The target is a DUF6591 domain-containing protein from Paratractidigestivibacter sp., and the sequence used here may be just one of its domains. The binder is a 123-residue nanobody (VHH). Every structure and outcome below is a model's prediction, and none comes from an assay.

Target: MWESDSLFKVSIESPRELTELTWPTVGPASVVPAPESTMGKTDVNTSDRYCVWIGNTPIKSYSAYVDKLMSAGFNVDYSRSEKWFKAKNAEGYDILAEYLGYDTMYIWVDVPEE

Starting nanobody: QVQLQESGGGLVQAGGSLRVSCAASGRPFFIIRVAWFRQAPGKEREFLAAMNHIRVIYYGDSVRGRFTISRDYAKNSVDLQLDGLRPEDTAVYYCAASTDDSDDFGPEDFAYWGQGTQVTVSS

The two are predicted to dock like this:
């Protein structure tokens, strides 16, 4: 029997119930293409930051959304792997799009630094 | 670019409590993980707790049940509540951050570090 590697993982709440979400038309999210899925839950919504879980997004749909982000100009200083995407657009907005598994992705948008 | 600032250290009696806070200034290309470490004189840095951007939490075994990591949204800080303090908890407590997601929690896996805050527990 193996002991743990000296780490004790405790997950805080992750959303289990996603609901109909209207993509914002103001604030940080307004410069980001809306995802195809409308099932989600907002994590952070401030004047400077928008973070959201989006469900009904299989890995292929996640990959297609990343393509859409790049086509929309999120292609500056980008880094892309199978489940991660980070980039800026020309105005300096930062985006992270991450596939979390279970047909769910996480989107994080920050406005440009001053 | 990213500057981390710890606060909340001090002198406390054995059995007491302190809350240490980590605030970031500047804005890196996404802070993904924030961790607390400590270092007593003559010892290696010891991992205590970490939280990632979607609030998955990890604790080191040595502090399980006594320390609690949390996010303070009003202060935009990651805090560590230190309860049941003992003299052997005396150390400099460091905040660290990474822009990469990883299951590795060694000091070398974190690129950004604060200056530390001293916690001293008297007997």
């Amino acid at each position: 029997m193996w002991e743990s590697d000296s780490l004790f993982k405790v997950s805080i709440e992750s959303p289990r119930e996603l609901t109909e979400l209207t993509w914002p038309t103001v604030g940080p999210a307004s410069v980001v293409p809306a995802p195809e899925s409308t099932m989600g839950k907002t994590d952070v919504n401030t004047s400077d930051r928008y973070c959201v879980w989006i469900g009904n997004t299989p890995i292929k749909s996640y990959s297609a959304y990343v393509d859409k982000l790049m086509s929309a100009g999120f292609n500056v200083d980008y880094s892309r792997s199978e489940k991660w995407f980070k980039a800026k657009n020309a105005e300096g907005y930062d985006i992270l799009a991450e596939y979390l598994g279970y047909d769910t992705m996480y989107i994080w948008v920050d406005v440009p630094e001053e | 670019q990213v500057q981390l600032q710890e606060s909340g250290g001090g002198l406390v009696q054995a059995g007491g409590s302190l809350r240490v806070s980590c605030a970031a200034s500047g804005r890196p290309f996404f802070i993904i993980r924030v961790a607390w470490f400590r270092q007593a004189p003559g010892k290696e840095r010891e991992f205590l707790a970490a939280m990632n951007h979607i609030r998955v939490i990890y604790y080191g075994d040595s502090v399980r049940g006594r320390f609690t990591i949390s996010r303070d949204y009003a202060k935009n800080s990651v805090d560590l509540q230190l309860d049941g303090l003992r003299p052997e908890d005396t150390a400099v407590y460091y905040c660290a951050a990474s822009t990469d997601d990883s299951d590795d929690f060694g000091p070398e896996d974190f690129a950004y570090w604060g200056q530390g805050t001293q916690v001293t527990v008297s007997s």

Numbering is sequential along each chain rather than by an antibody scheme. The site consists mostly of target strands: one running from L7 to I12, and a surface where W53, W84, L96, L100, Y106 and W108 sit among charged residues such as D43, K86, D94 and E98. The nanobody's CDR2 pairs backbone to backbone with that first strand, CDR1 spans the surface toward E113 in the target's tail, and CDR3 lies near K86, E98 and L7.

Each candidate is made from the working design, the best so far, and compared with it. Mutations are always in the nanobody, and the residues it is said to touch belong to the target.

## Candidate 1

F30L+I57F alters two loops. F30 in CDR1 rests against K86, D94, I95, L96 and W108, while I57 in CDR2 touches I12 and forms a backbone hydrogen bond with V10. The candidate ranks far worse, and the model cannot place it reliably. Less bulk at 30 or a ring crowding the paired strands could be responsible.

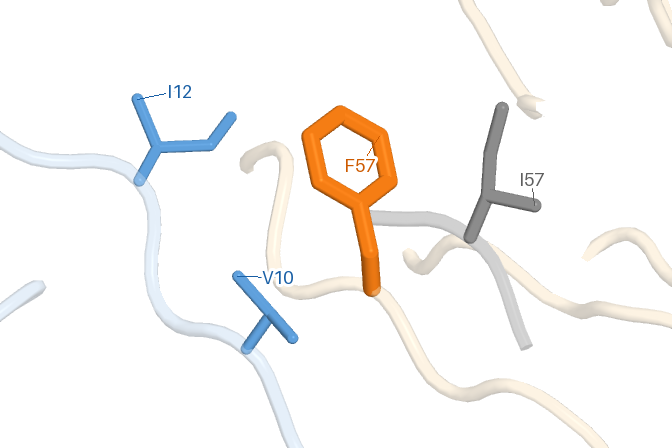
I57F beside target V10 and I12; in close-ups the old side chain is gray, the new one orange and target residues blue. Only one of the repeated predictions is pictured each time, with dashes for its possible hydrogen bonds; a bond that most other predictions lack is treated as absent in the text.

## Candidate 2

In R27Y+I54T+F105L, CDR1's R27 starts out touching E113 and hydrogen bonding to the backbone of V111 and P112. I54 in CDR2 nestles among W53, L100 and Y106, and F105 in CDR3 meets L7. By the model, binding becomes much less likely, with no dependable pose. A polar threonine in that hydrophobic cluster is one plausible cause.

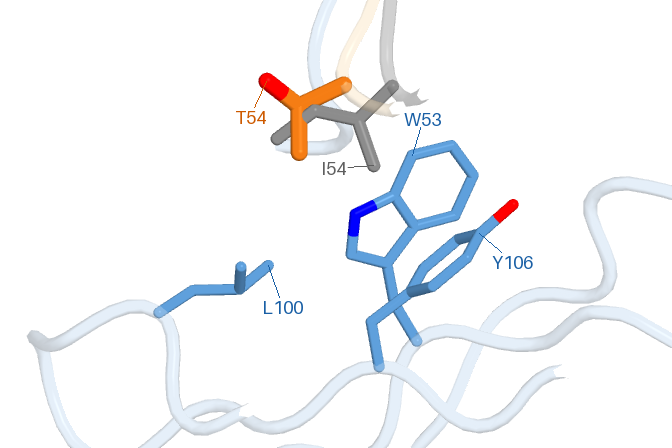
I54T overlaid on the earlier pose, with target W53, L100 and Y106.

## Candidate 3

I31E+I32L+I57F changes CDR1's I31, which grazes W108, and I32, which leans on W84, along with the strand-pairing I57. The combination is computed to be strongly unfavorable and has no trustworthy placement. Sharing I57F with candidate 1 casts suspicion on that ring without isolating it.

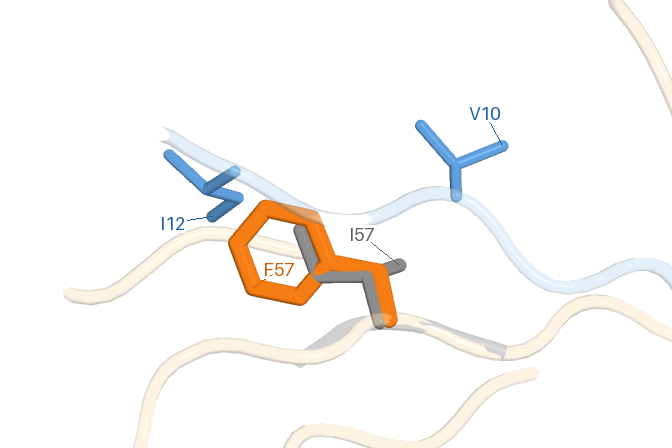
I57F overlaid on the earlier pose, with target V10 and I12.

## Candidate 4

P28T+D101I+F105V replaces CDR1's P28, which has no lasting contact, CDR3's D101, which sits near the like-charged E98, and F105, which touches L7. The modelled interface improves, and this becomes the working design.

I101 lies against W84, T28 brushes R49 and D110, and V105 makes no consistent contact. The nanobody's F29 also comes away from K88 and D94. Trading charge repulsion for hydrophobic contact at 101 is an attractive explanation, though the mutations are not tested separately.

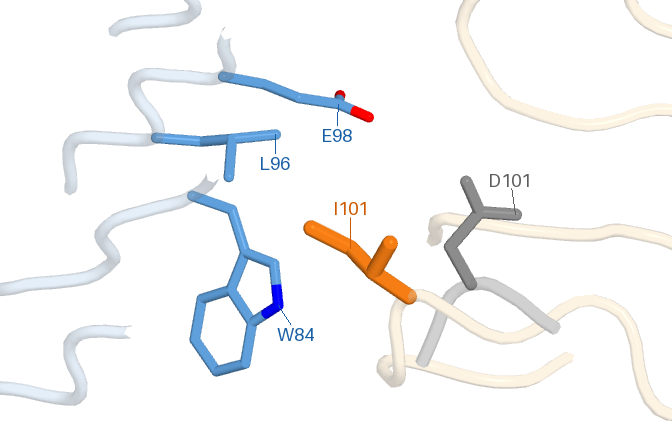
D101I with target W84, L96 and E98.

## Candidate 5

F29G removes a CDR1 ring that now only skims D94. The candidate ranks better and is carried forward. G29 lies lightly against R49, W108 and D110, and the nanobody's I57 gains a backbone hydrogen bond with S11. The ring probably contributed little, and a flexible glycine may let the loop settle.

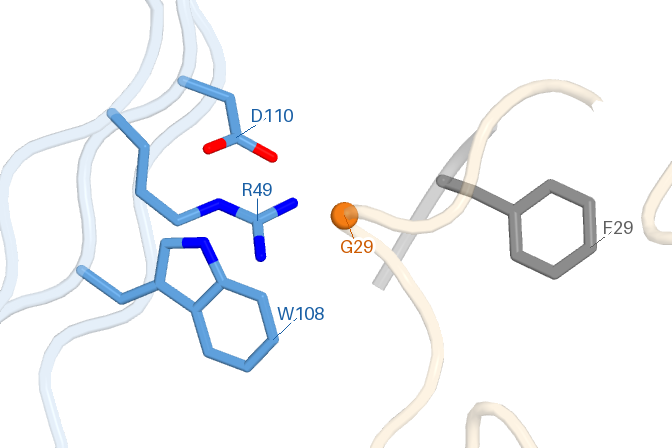
F29G with target R49, W108 and D110, the old binder overlaid on the new pose.

## Candidate 6

F30I acts on a phenylalanine whose contact in the working design has narrowed to D94. The modelled interface deteriorates, so F30 stays.

I30 reaches D94, I95, L96 and W108, but the pose shifts. The nanobody's H53 gains L96, while its R27 loses a salt bridge to E113, I54 leaves W53, and V56 leaves I12. Its R71 also nears the like-charged target R49. These costs appear to outweigh the local gain.

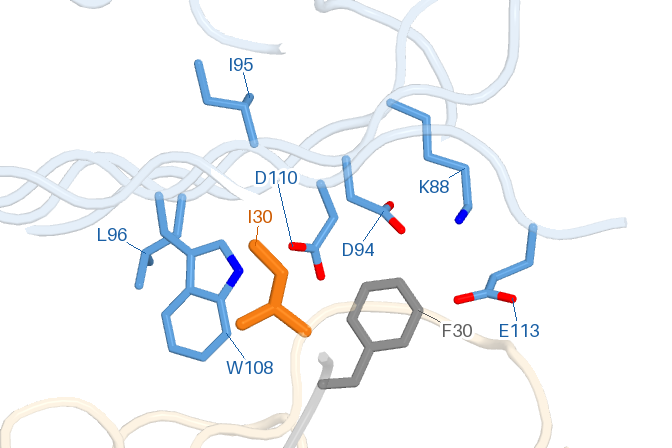
F30I with target residues including D94, I95, L96 and W108.

## Candidate 7

D100E+D104K changes two CDR3 aspartates, neither in regular contact with the target. The ranking is essentially unchanged, and the pair is not adopted. E100 just reaches K86 and K104 finds no partner, which suggests these charges matter little.

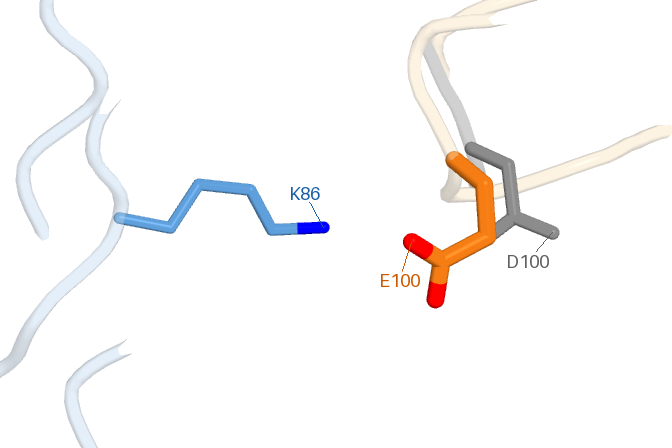
D100E with target K86.

## Candidate 8

F30I+D104K combines changes to F30, against D94, and to the unengaged D104. The result ranks worse. I30 again spreads over D94, I95, L96 and W108, and K104 stays free. As in candidate 6, the nanobody's R71 approaches R49 and CDR2 loses contact with W53 and I12; here the I57 bond to S11 goes too. The resemblance implicates F30I.

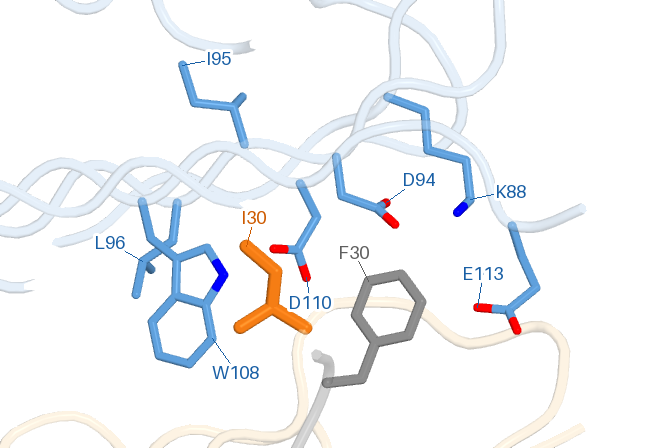
F30I with target residues including D94, I95, L96 and W108.

## Candidate 9

R55V+Y59W+V105Y involves CDR2's R55, salt-bridged to E13 and D43, and Y59, which touches V10 and bonds to the backbone of F8. V105 by now contacts L7. Predicted binding is far less likely, and no convincing complex emerges. Losing the arginine's charge pairs could explain this, as could either enlarged side chain along the target strand.

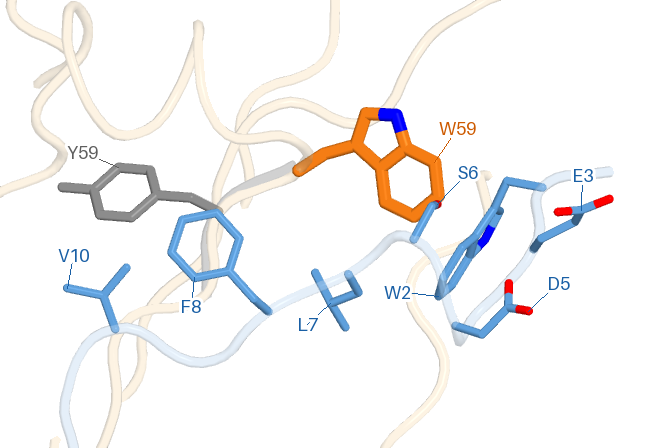
Y59W overlaid on the earlier pose, with target residues including L7, F8 and V10.

## Candidate 10

Next is R27Y+F30L+I54V. R27 forms salt bridges with D94 and E113 but lies near the like-charged K88, F30 touches D94, and I54 contacts W53, L100 and Y106. The set is computed to be unfavorable.

Y27 keeps only E113, L30 disengages, and the shorter V54 no longer reaches W53. The nanobody's I57 loses its backbone bond to V10 as Y59 gains one to K9, and framework F47 leaves L7. The strand pairing seems to slip, though no single mutation can be blamed.

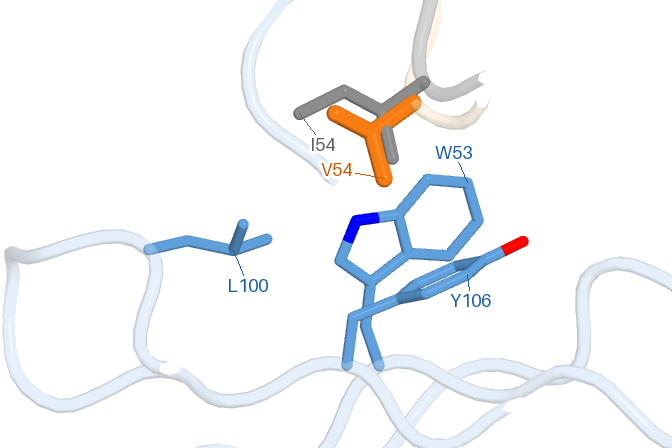
I54V with target W53, L100 and Y106.

## Candidate 11

R27Y+I57V+G106T replaces R27, paired with D94 and E113, I57, backbone-bonded to V10 and S11, and CDR3's G106, which is clear of the target. It ranks about level, leaving the working design in place.

Y27 rests on E113, V57 retains the V10 bond, and T106 touches nothing consistently. The nanobody's Y58 loses L7. A positive charge at 27 seems dispensable here, and valine, β-branched like isoleucine, probably suits the strand at 57.

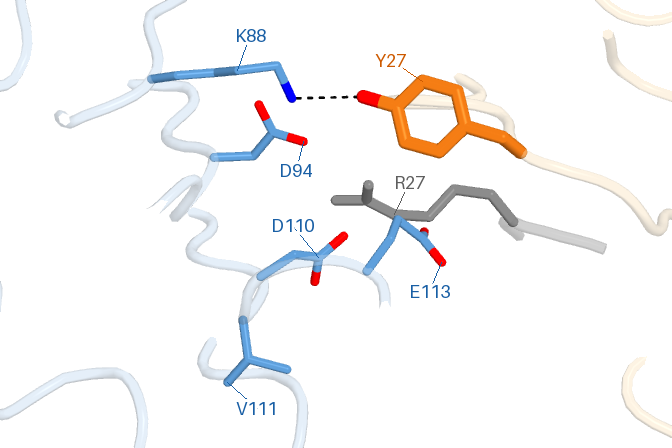
R27Y with target residues including K88, D94 and E113.

## Candidate 12

N52T+D104K changes a CDR2 and a CDR3 residue that both lack stable contacts. The model sees no real difference, and neither mutation is kept. The new side chains remain unengaged, while the nanobody's D61 gains a backbone bond to S6 and I101 loses L96. Both positions appear peripheral.

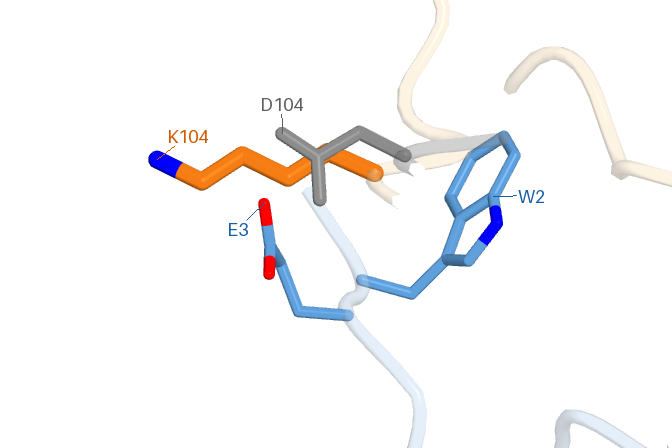
D104K with target W2 and E3.

## Candidate 13

R27Q+Y58I+Y59N removes the arginine paired with D94 and E113 and two CDR2 tyrosines. Y58 covers L7 and K9, and Y59 touches V10 while bonding to the F8 backbone. This ranks far worse, with the binding mode left uncertain. Backbone bonds need no particular side chain, but the rings may support the pairing by covering it; R27Q could also contribute.

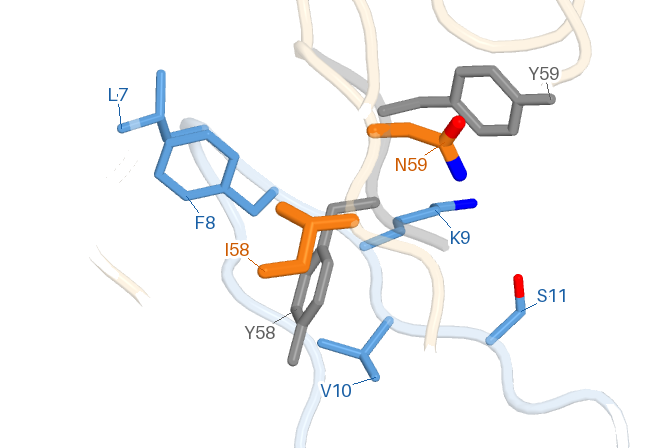
Y58I and Y59N along target L7 to S11.

## Candidate 14

F30I+V34M changes F30, against D94, and V34, a CDR1 residue that does not engage the target. By the model it is more likely to bind, and it becomes the working design.

I30 contacts D94, I95, L96 and W108, while M34 stays out of the interface. In CDR2, H53 trades Y106 for L96, and R55 picks up W53 and I12 as I54 and V56 release them. Since F30I alone ranks worse, V34M makes the difference in this pairing, perhaps by repacking the nanobody beneath its loops.

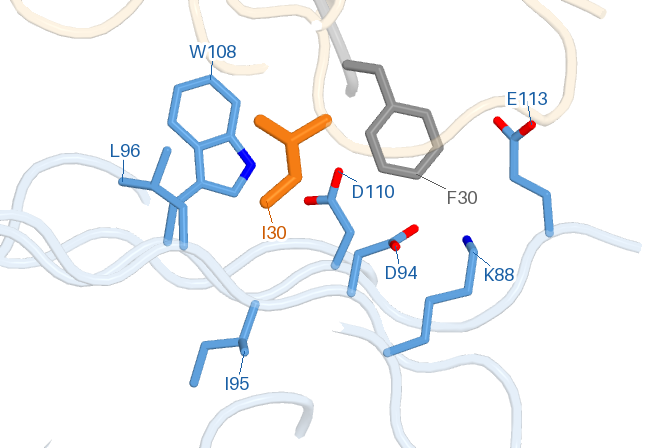
F30I with target residues including D94, I95, L96 and W108.

## Candidate 15

In R55F+T99V, the outgoing R55 touches I12 and W53, bonds to the I12 backbone and forms a salt bridge with D43. T99 in CDR3 has a backbone hydrogen bond to K86. The modelled interface deteriorates sharply, leaving no credible pose. Phenylalanine cannot pair with D43, and the parallel with candidate 9 suggests the arginine matters, although T99V may share the blame.

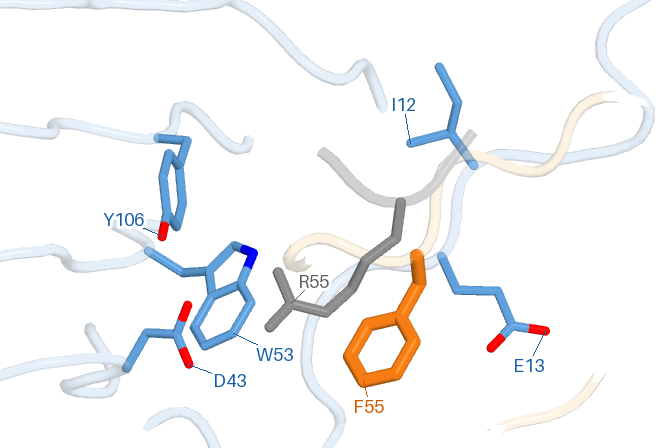
R55F with target residues including I12, D43 and W53.

## Candidate 16

V56T+I101L makes changes of similar size at CDR2's V56, against K9, and at I101, against W84 and K86. The candidate ranks worse. T56 keeps K9 and L101 even adds L96, though the nanobody's R55 loses W53. The contacts do not clearly explain the drop.

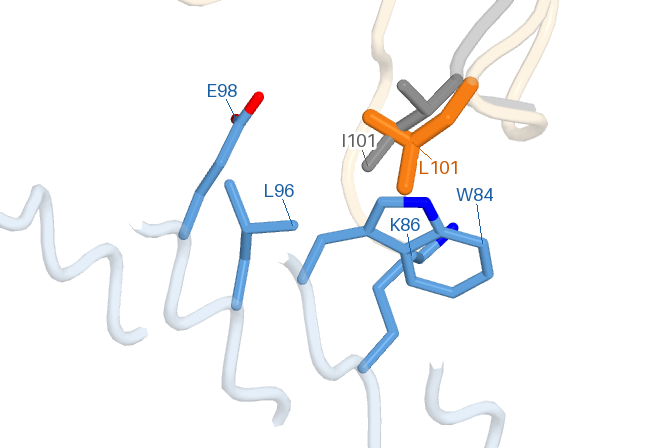
I101L with target W84, K86, L96 and E98.

## Candidate 17

G29R+I101P+D103V alters G29, which skims K88 and D94, I101, against W84 and K86, and CDR3's D103, salt-bridged to K9. The outcome is computed to be unfavorable.

R29 pairs with D94 and E113 but sits near the positive K88. P101 touches W84, L96 and E98, and V103 only grazes L7. The pose shifts, pulling the nanobody's I30 off D94, I95 and L96. The new salt bridges apparently fail to repay that loss and the broken bridge to K9.

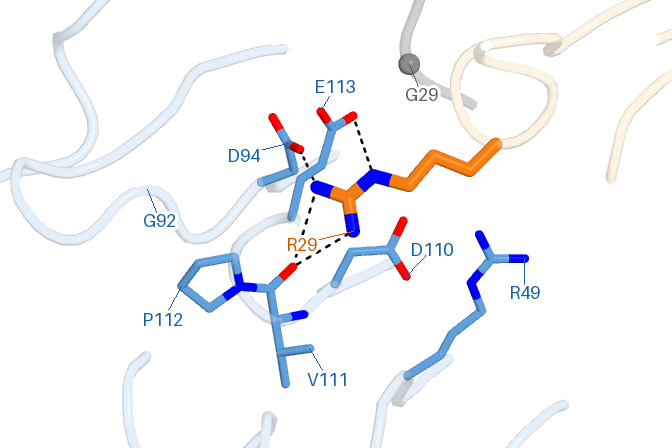
G29R with target residues including D94, V111 and E113, the old binder overlaid on the new pose.

## Candidate 18

R27N shortens a residue that lies along E113 and has a backbone hydrogen bond with it. The model finds binding much less likely and cannot settle on a pose. Tyrosine is tolerated in candidate 11, so reach may matter more than charge, although that was a different working design.

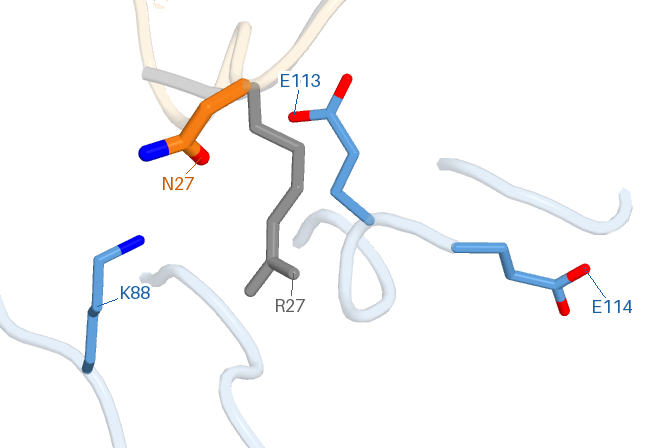
R27N with target K88, E113 and E114.

## Candidate 19

G26V+I30L changes CDR1's G26, which brushes E113, and I30, seated on D94, I95, L96 and W108. It ranks worse and is set aside.

V26 makes no lasting contact, while L30 keeps the isoleucine's partners and adds D110. In CDR2, H53 swaps L96 for Y106, R55 loses W53, and I57 loses I12. Either lost glycine flexibility or altered branching at 30 might displace the neighboring loop.

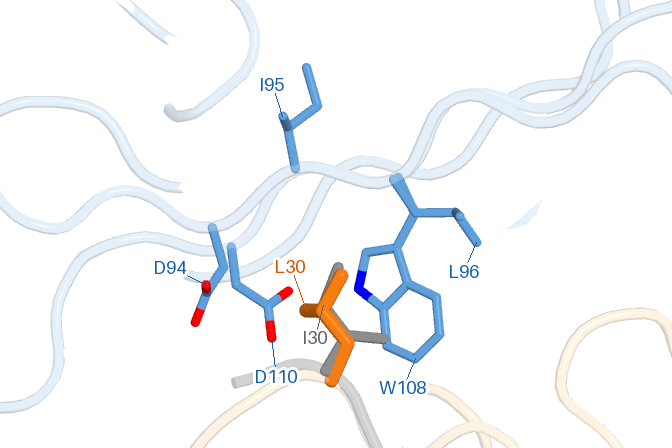
I30L with target D94, I95, L96, W108 and D110.

## The final design

The best design overall is candidate 14, carrying P28T+F29G+F30I+V34M+D101I+F105V. It ranks far better than the start, and its interface is predicted with confidence.

Final nanobody: QVQLQESGGGLVQAGGSLRVSCAASGRTGIIIRMAWFRQAPGKEREFLAAMNHIRVIYYGDSVRGRFTISRDYAKNSVDLQLDGLRPEDTAVYYCAASTDISDDVGPEDFAYWGQGTQVTVSS

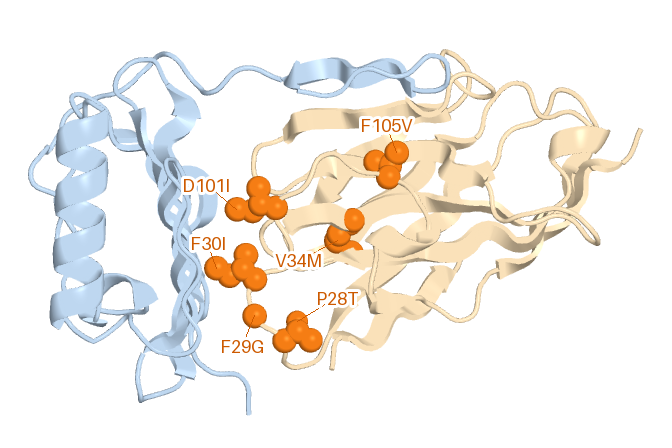
The whole final complex, with the target pale blue, the binder pale orange and side chains that differ from the start as orange spheres.

## What this target wants

The predictions favor keeping CDR2 paired with the target strand, through backbone bonds from R55, I57 and Y59 to I12, V10 and F8. Framework F47, D61 and R64 extend this contact over target S6 to F8. The preferred CDR2 has H53 hydrogen bonding to E98, a hydrophobic I54 against L100 and Y106, an arginine at 55 for D43, β-branched hydrophobic residues at 56 and 57, and tyrosines at 58 and 59.

In CDR1 the model favors a side chain at 27 long enough to lie along E113, glycine at 29, and isoleucine at 30 against L96 and W108, provided M34 accompanies it. In CDR3 it favors isoleucine at 101 against W84, with D103 paired to K9. Nanobody positions 52, 100, 104 and 106 appear tolerant.

Asparagine at 27 is predicted to be very costly, and F30I alone is also unfavorable. Evidence from combined mutations further argues against an acid at 101, bulk at 29, a ring at 57, a smaller or polar residue at 54, and removing R55. Extra contacts at one position are not enough: several candidates gain them yet rank worse as other parts of the modelled interface loosen.